# An antibody Fv at the loops of a cupin protein

A loop glutamate, flanked by a proline and a histidine, marked the site studied here on a cupin domain-containing protein from a Chloroflexota bacterium. The binder was an antibody Fv. All structures were modelled, so every binding effect should be read as a prediction, not a measurement.

Target sequence: MPSVRLSDLEPLELIAGVSARIASSENIMLSHVEFDEGCQVPEHRHPNEQCGIVISGRIRFTIAGEEHVVEAGDFFMIPPNEIHSAVAIDGPAVALDIFVPPRSDYLERRNQAFGG

Starting Fv: VH: QVQLVQSGAEVKKPGASVKVSCKASGYTFTLYYMHWVRQAPGQGLEWMGWISPYSGTTNYTQMFQGRVTMTRDTSISTAYMEVSRLRSDDTAVYYCARNDYLGAFSINLDVWGKGTTVTVSS VL: QSALTQPPSASGSPGQSVTISCTGTSSDVVSFDSVSWYQQHPGKAPKLMIYEVNKRASGVPDRFSGSKSGNTASLTVSGLQAEDEADYYCSSLGRNNYAVFGGGTKLTVL

Co-folded model of the target and the binder:
């Protein structure tokens, strides 16, 4: 299917107040992430290279110990295995995350949540 | 080999402080949360909190807010846990245990120290 | 107060199976996608057996298995052996990365 409507994707709650709608090809994952105001993804790392764009709102990323406030319309880049965290500030936020290769843990969690 | 080596047993009087160390070896210290868990004699495991050795950020259980301080020294791959204003019911074995940042959304304490016995008596 | 409840004891005969439960009081306190299980022999540090509900830690025999249903996670030990006699704790991750331990279950091999 060359296109996917977001409304056809089920939201996966990653943690409280942070959910994602996921579409993945063999080599690339798209993750449309919604943050409730002040909700955060804690410090973590993964082997997948991550980049993306903030679609709405403002997100403060901490990447390699440095804070970056990313506004709507702006890009972010997170190298493989780099420790990072993210929090929505001044209201809710939406971002598109792109992972190369796809996050196998997200796919496993989606299958467990919606495969039943 | 991955190893967490804790400091030796301590005997303290009520009102004193104790600082337990946990030296890591065999892995990259800053890629794992360090958790502290205690166990009073004959009792279950009680989670105290964690520290990120990467950032120094801490998170403590409500019961220990204001009495516990977790720190680290990345130059010697060592985490520290200090409890102040000790009471007799703080007598316990204190464990350090690590959790990979890959599993930051889950708890999988895969390596534990052997524990440090702290006895608080008058 | 602990959000994870375990029975205080369980028992079985050698070769049998035993299931130990870990029940949460509310999903807004703990996540059942993150349940882990620890074995502790007297005088020893806990040992990770199962993580993320059903994944076995390195070196853990496949007779140890985990599962969940609703607000209850379960550890099943099949083919019971004398060395399985120990205390077993469940743990999970709550909101804002707080960890919680269950009260523990003493497993006796008869």
């Amino acid at each position: 299917m060359p296109s996917v409507r977001l409304s056809d994707l089920e939201p996966l709650e990653l943690i409280a107040g942070v959910s994602a709608r996921i579409a993945s090809s063999e080599n690339i994952m798209l993750s449309h992430v919604e943050f409730d105001e002040g909700c955060q993804v804690p410090e973590h790392r993964h082997p997948n290279e991550q980049c993306g764009i903030v679609i709405s709102g403002r997100i403060r990323f901490t990447i390699a110990g440095e804070e970056h406030v990313v506004e709507a319309g702006d890009f972010f880049m997170i190298p493989p295995n780099e420790i990072h965290s993210a929090v929505a500030i001044d209201g809710p936020a939406v971002a598109l995350d792109i992972f190369v290769p796809p996050r196998s843990d997200y796919l496993e969690r989606r299958n467990q949540a919606f495969g039943g | 080999q991955v190893q967490l080596v804790q400091s030796g047993a301590e005997v303290k009087k009520p009102g004193a402080s104790v600082k337990v160390s946990c030296k890591a070896s065999g892995y990259t210290f800053t890629l794992y949360y360090m958790h502290w868990v205690r166990q009073a004699p004959g009792q279950g495991l009680e989670w105290m909190g964690w520290i990120s050795p990467y950032s120094g950020t801490t998170n403590y259980t409500q019961m220990f807010q204001g009495r516990v301080t977790m720190t680290r020294d990345t130059s010697i791959s060592t985490a520290y846990m200090e409890v102040s204003r000790l009471r007799s019911d703080d007598t316990a074995v204190y464990y350090c245990a690590r959790n990979d940042y890959l599993g930051a959304f889950s708890i999988n304490l895969d390596v534990w120290g052997k524990g440090t016995t702290v006895t608080v008596s008058s | 107060q602990s959000a994870l409840t375990q029975p205080p004891s369980a028992s079985g005969s050698p070769g049998q199976s035993v299931t130990i439960s870990c029940t949460g009081t509310s999903s807004d306190v703990v996540s059942f996608d993150s349940v882990s299980w620890y074995q502790q022999h007297p005088g020893k540090a806990p040992k990770l057996m199962i993580y993320e509900v059903n994944k076995r830690a390195s070196g853990v025999p496949d007779r140890f298995s985990g599962s969940k249903s609703g607000n209850t996670a379960s550890l099943t030990v099949s083919g019971l052996q004398a060395e399985d006699e120990a205390d077993y704790y469940c743990s999970s991750l709550g909101r804002n990365n707080y960890a919680v331990f269950g009260g523990g279950t003493k497993l006796t091999v008869l």

Binder residues are labelled HC (heavy chain) or LC (light chain) and numbered sequentially along each chain, not by an antibody scheme. Unlabelled residues belong to the target. Each trial modified the incumbent, the best design up to that point.

## The heavy-chain loops and target Pro42 to Arg45

Trial 1 combined HC p.Tyr33Asn, p.Tyr54Lys and p.Phe105Val. HC Tyr33 in CDR-H1 had hydrogen-bonded to the Glu43 backbone, HC Tyr54 in CDR-H2 had rested on Ile83, and HC Phe105 in CDR-H3 had covered Ile15, Val41, Pro42 and His44. The variant was predicted to bind far worse. It had no reliable pose; losing three aromatic rings presumably removed too much packing surface.

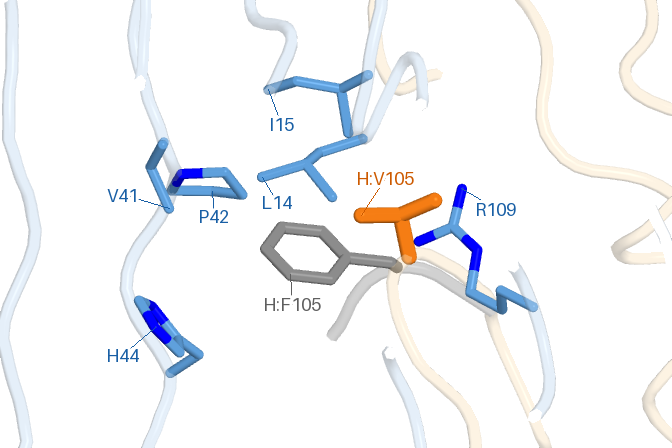
HC p.Phe105Val, overlaid on the earlier pose near target Ile15, Val41, Pro42 and His44, with the old side chain gray, the new one orange and target residues blue. The close-ups each come from a single predicted structure, whose polar contacts are dashed; the discussion ignores those that don't recur across predictions.

Trial 2 paired HC p.Tyr101Ile with LC p.Val53Asn. The CDR-H3 tyrosine had touched His44, Arg45 and Ile83, while the CDR-L2 valine had no lasting contact. With both in place, the binder was expected to bind about as before, and the incumbent stayed. HC Ile101 kept Ile83 and made a backbone hydrogen bond with Arg45, while LC Asn53 hydrogen-bonded to Gln112. The new bonds may have offset lost ring packing.

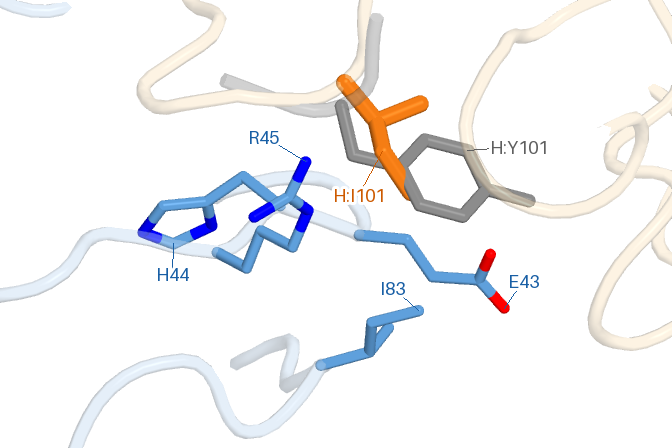
HC p.Tyr101Ile beside target His44, Arg45 and Ile83.

Trial 3 made HC p.Ser55Lys, p.Asp100Glu and p.Ala104Val. The serine had hydrogen-bonded to Glu43, the aspartate had formed a salt bridge with Arg45, and the alanine had touched His44. In predicted binding, the variant was far inferior to the incumbent. No dependable pose emerged. Every replacement was larger, so crowding was a possible cause.

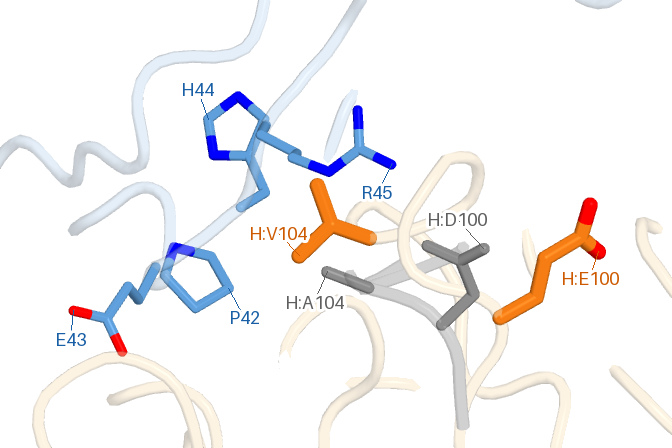
HC p.Asp100Glu and p.Ala104Val near target Pro42, Glu43, His44 and Arg45.

Trial 4 introduced HC p.Ser55Tyr, p.Leu102Lys and p.Phe105Ala, replacing a hydrogen-bond partner of Glu43, a leucine lying against Arg45 and the ring over Val41 and Pro42. The variant lost much of its predicted affinity. Its placement was uncertain, but a positive charge beside Arg45 and the missing ring were both plausible liabilities.

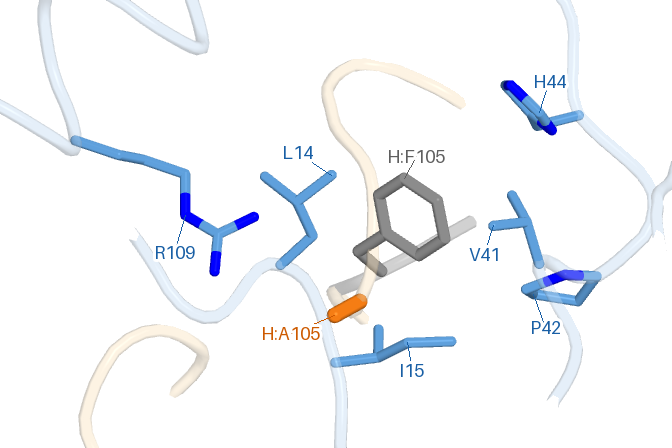
HC p.Phe105Ala, overlaid on the earlier pose near target Ile15, Val41, Pro42 and His44.

Trial 5 combined HC p.Tyr101Ile and p.Leu102Glu with LC p.Phe32Tyr. Both heavy-chain residues had lain against Arg45, the tyrosine also reaching His44 and Ile83; the CDR-L1 phenylalanine had no steady partner. The computed outcome was a more stable complex, which became the incumbent with all three substitutions. HC Ile101 contacted Glu43, His44 and Ile83, HC Glu102 lay along Arg45, and LC Tyr32 remained unengaged. An acid beside the arginine may have helped, although no variant tested it alone.

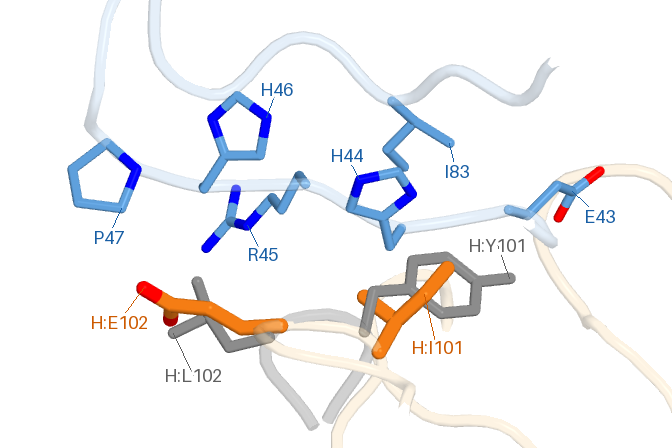
HC p.Tyr101Ile and p.Leu102Glu beside target Glu43, His44, Arg45 and Ile83.

Trial 6 made HC p.Glu102Trp and p.Phe105Gln. The glutamate had touched Arg45, and the phenylalanine Val41, Pro42 and Tyr106. This form was predicted to grip the target far less tightly. It could not be placed with confidence, perhaps because it gave up a complementary charge and put a polar amide on a largely nonpolar patch.

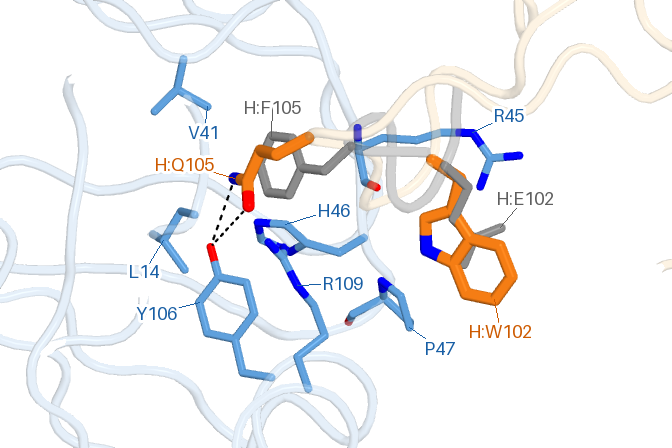
HC p.Glu102Trp and p.Phe105Gln near target Val41, Arg45 and Tyr106.

Trial 7 introduced HC p.Leu31Ile, p.Ile101Pro and p.Gly103Thr. The leucine had rested on Arg45, the isoleucine had met Glu43, His44 and Ile83, and the glycine had only grazed Arg45. The variant probably bound far worse, according to the modelling. No trustworthy pose resulted. Adding a proline and removing a glycine both restrict a backbone, and may have distorted CDR-H3.

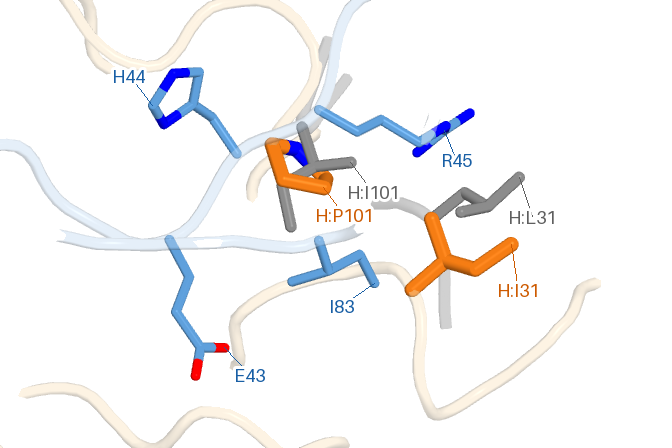
HC p.Leu31Ile and p.Ile101Pro near target Glu43, His44, Arg45 and Ile83.

## CDR-H2 and target Glu43

Trial 8 combined HC p.Ser52Pro with LC p.Val35Ile and p.Val53Asn. The serine had hydrogen-bonded to Glu43; neither valine had a regular contact. Once these were adopted, the binder was predicted to bind more tightly, and all three passed into the new incumbent. HC Pro52 only brushed Glu43, but HC Trp50 now met Pro42, and HC Tyr54 gained contact with Ala64 and a backbone hydrogen bond to Glu43. LC Asn53 again bonded to Gln112, while LC Ile35 stayed out of contact. Proline may have shaped CDR-H2 so that its neighbours fitted better.

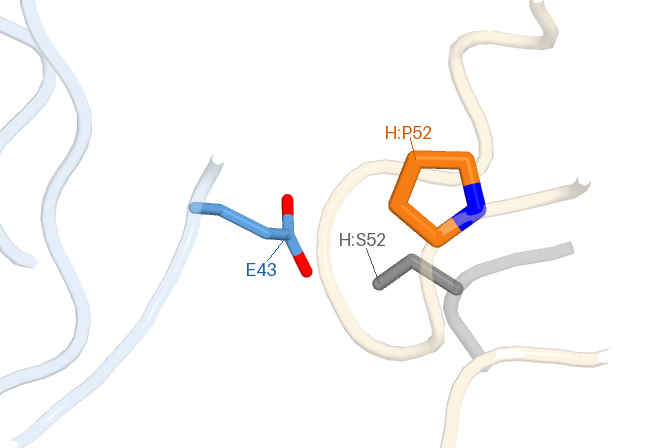
HC p.Ser52Pro beside target Glu43.

Trial 9 paired the reversion HC p.Pro52Ser, at that light contact with Glu43, with LC p.Arg56Leu, at a position without a steady partner. The modelling rated the variant inferior to the incumbent in binding. Serine recovered its bond to Glu43, but the contacts just gained by HC Trp50 and HC Tyr54 disappeared. LC Leu56 made no lasting contact. This suggested that loop shape outweighed one hydrogen bond, though the light-chain substitution could have contributed.

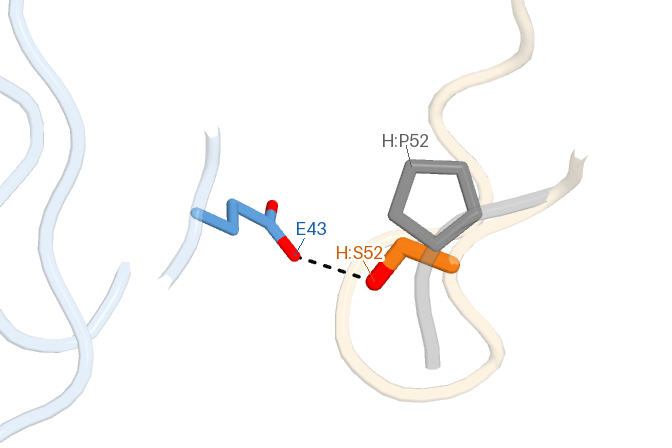
HC p.Pro52Ser beside target Glu43.

Trial 10 made HC p.Leu31Ala, p.Tyr54Thr and p.Ser55Pro. The leucine had touched Arg45. The tyrosine had hydrogen-bonded to Glu43 and the Ala64 backbone while covering Ala64, Gly65 and Ile83, and the serine had held Glu43 through both backbone and side chain. Predicted affinity fell sharply. No convincing pose remained. Proline has neither a backbone NH nor a hydroxyl to offer a carboxylate, and the other two replacements probably sacrificed packing.

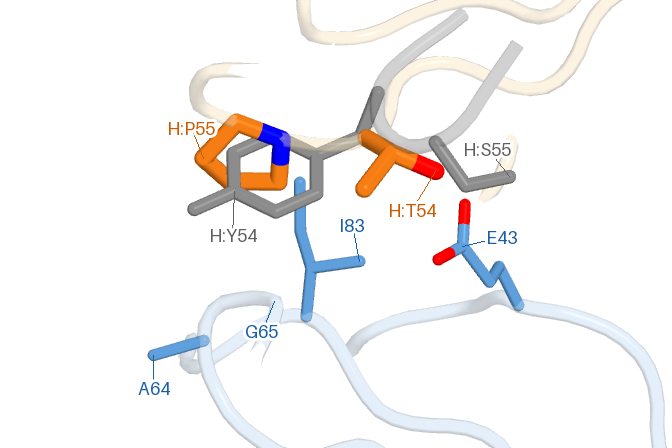
HC p.Tyr54Thr and p.Ser55Pro near target Glu43, Ala64, Gly65 and Ile83.

## The light-chain edge and neighbouring heavy-chain positions

Trial 11 combined HC p.Ala104Val with LC p.Ser27Pro and p.Gly94Arg. The alanine had met Pro42 and His44, while the serine and glycine had skimmed Glu13 and Ala16, respectively. The computed outcome was a less stable complex, and the incumbent stayed. HC Val104 kept both partners, LC Pro27 lost contact, and LC Arg94 still only skimmed Ala16. LC Arg95 gained Ala16, but HC Phe105 lost Tyr106 and LC Ser31 lost Ile15. The added bulk may have displaced these neighbours.

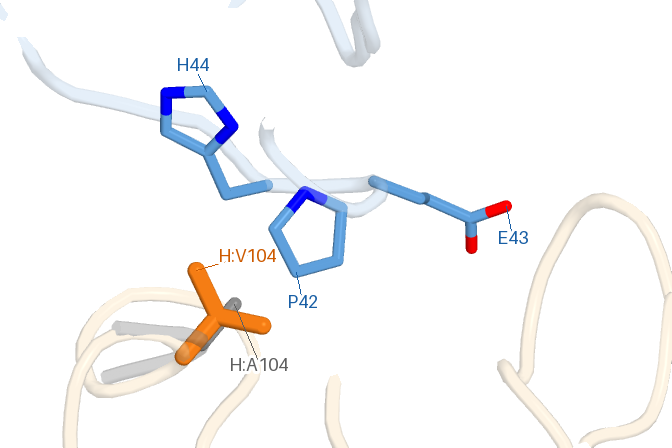
HC p.Ala104Val beside target Pro42 and His44.

Trial 12 introduced HC p.Pro53Tyr with LC p.Asp28Val and p.Arg95Val. The proline had grazed Glu43 and the aspartate Ala16; the CDR-L3 arginine had formed a salt bridge with Asp36 and touched Cys39. This form was expected to grip less tightly and was set aside. Neither valine held a contact. HC Tyr53 reached Glu43 and Ile83, and other contacts formed with Arg45 and Arg109, but HC Ser55 released Glu43 and HC Trp50 left Pro42. The gains apparently did not repay these losses and the broken salt bridge.

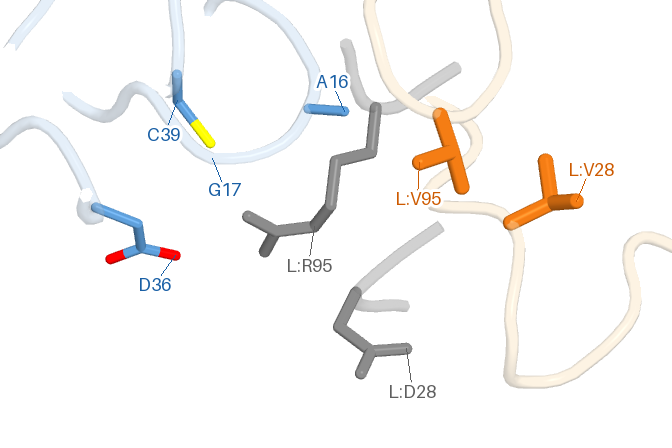
LC p.Asp28Val and p.Arg95Val near target Ala16, Asp36 and Cys39.

Trial 13 made HC p.Thr28Asp and p.Gly103Arg, at positions with no consistent target contact. The variant was predicted to bind better, and both substitutions entered the new incumbent. Neither new residue engaged the target. Elsewhere, LC Glu52 gained a backbone hydrogen bond to Gln112 and LC Ser31 left Ile15. These contacts did not clearly explain the improvement.

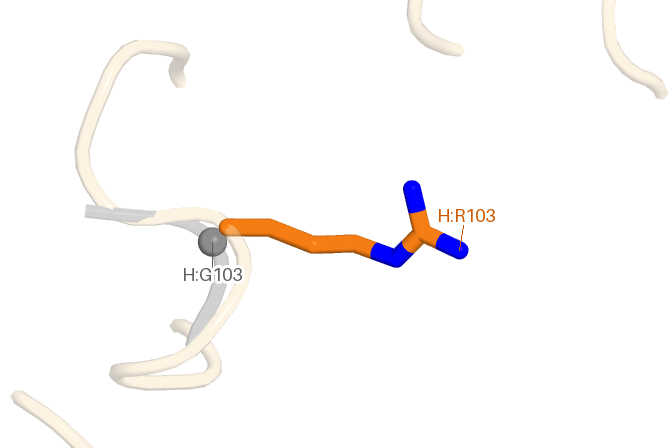
HC p.Gly103Arg, with no target residue near enough to be drawn.

Trial 14 paired LC p.Glu52Ser and p.Asn54Gln in CDR-L2. Both original residues had hydrogen-bonded to Gln112, the glutamate through its backbone. With these substitutions, the binder was expected to bind much as before, so the incumbent remained. LC Ser52 just brushed Gln112 and LC Gln54 rested against it. The two hydrogen bonds seemed to be worth little, perhaps because water could replace them.

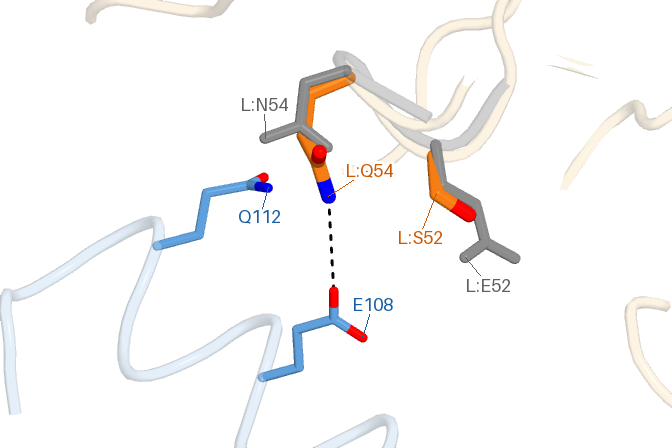
LC p.Glu52Ser and p.Asn54Gln near target Glu108 and Gln112.

## Around target Glu43, Arg45 and Glu13

Trial 15 combined HC p.Tyr54Asp and p.Ser55Arg with LC p.Leu93Val. Both heavy-chain residues had hydrogen-bonded to Glu43, the tyrosine also covering Ala64, Gly65 and Ile83; the leucine had touched Ile15. In modelled binding, the variant was far inferior to the incumbent. LC Val93 kept Ile15, but HC Asp54 retained only Ile83, HC Arg55 met only Gly65, and HC Phe105 lost His44. Despite its opposite charge, the arginine did not pair with Glu43, suggesting that this spot needed a short, well-placed donor.

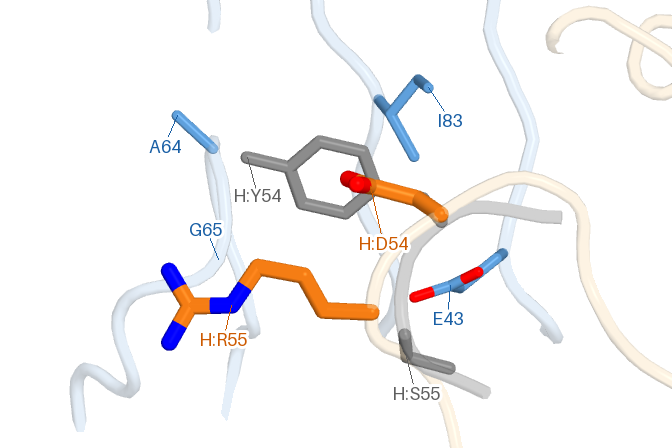
HC p.Tyr54Asp and p.Ser55Arg near target Glu43, Ala64, Gly65 and Ile83.

Trial 16 introduced HC p.Ile101Leu and p.Glu102Lys with LC p.Ser31Gly. The isoleucine had spanned Glu43 to Arg45 and Ile83, the glutamate by now formed a salt bridge with Arg45, and the serine had grazed Glu13 and Ala16. The variant lost a great deal of predicted affinity. HC Lys102 put a positive charge beside Arg45, and repulsion was the likeliest cause. HC Leu101 also gave up Glu43 while gaining a backbone bond with Arg45, LC Gly31 left Ala16, and two bonds to Gln112 disappeared.

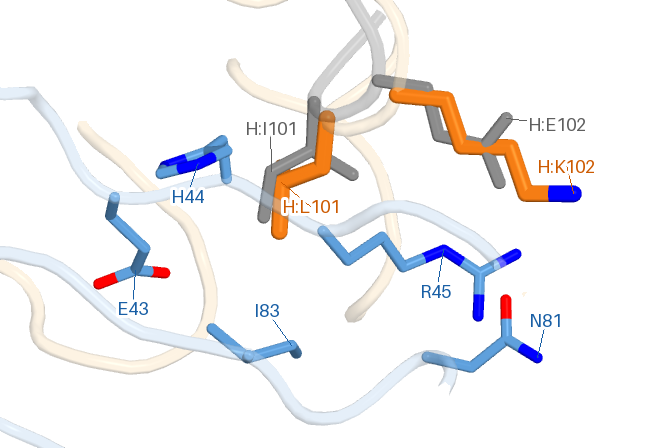
HC p.Ile101Leu and p.Glu102Lys beside target Glu43, His44, Arg45 and Ile83.

Trial 17 made HC p.Pro53Lys with LC p.Ser31Lys and p.Asp33Lys. The proline had brushed Glu43, and the serine Glu13 and Ala16. The aspartate had hydrogen-bonded to the Glu13 backbone despite their like charges. The computed outcome was a far less stable complex. LC Lys33 formed a salt bridge with Glu13, HC Lys53 reached Glu43 and Ile83, and LC Lys31 grazed Ala113. However, the pose shifted, costing HC Tyr54 its bond to Ala64 and HC Ser55 its side-chain bond to Glu43. Better local charge pairing apparently could not offset the disturbed fit.

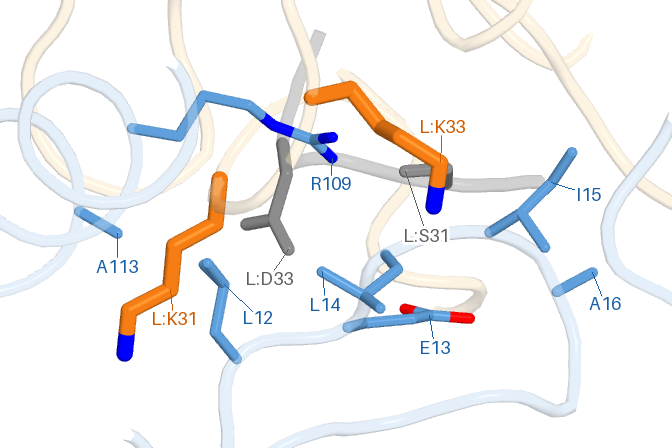
LC p.Ser31Lys and p.Asp33Lys near target Glu13, Ala16 and Ala113.

## The interface as a whole

The best design came from trial 13. It had a confidently modelled interface and was predicted to bind far better than the starting Fv. It carried HC p.Thr28Asp, p.Ser52Pro, p.Tyr101Ile, p.Leu102Glu and p.Gly103Arg, with LC p.Phe32Tyr, p.Val35Ile and p.Val53Asn.

Final Fv: VH: QVQLVQSGAEVKKPGASVKVSCKASGYDFTLYYMHWVRQAPGQGLEWMGWIPPYSGTTNYTQMFQGRVTMTRDTSISTAYMEVSRLRSDDTAVYYCARNDIERAFSINLDVWGKGTTVTVSS VL: QSALTQPPSASGSPGQSVTISCTGTSSDVVSYDSISWYQQHPGKAPKLMIYENNKRASGVPDRFSGSKSGNTASLTVSGLQAEDEADYYCSSLGRNNYAVFGGGTKLTVL

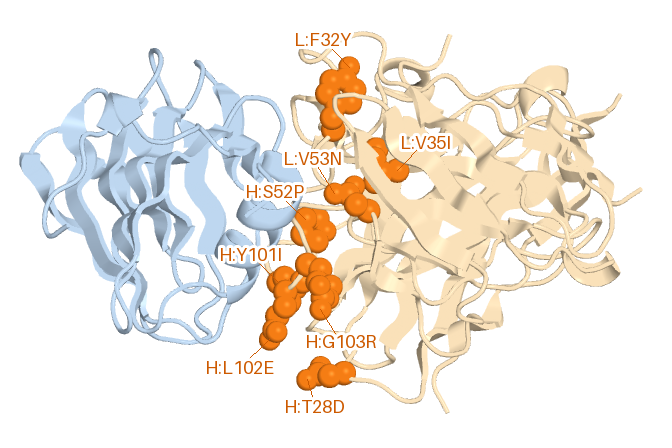
The whole final complex, with the target pale blue, the binder pale orange and side chains that differ from the start shown as orange spheres.

Because substitutions came in groups, individual preferences remained inferences. The predictions favored a binder centred on Pro42 to Arg45. Glu43 was best held by HC Tyr33 and a CDR-H2 with proline at 52 and 53, tyrosine at 54 and serine at 55. Arg45 suited an acid at HC 102, beside a nonpolar residue such as isoleucine at HC 101. The patch around Ile15, Val41 and Pro42 suited an aromatic ring at HC 105. On the light chain, the favored design paired LC Arg95 with Asp36 and LC Lys55 with Glu108, while the contacts with Gln112 appeared more forgiving.

The predictions argued against lysine at HC 102, smaller or polar replacements for HC Phe105, bulky residues or proline at HC 55, and any new contact bought at the expense of the hydrogen bonds around Glu43.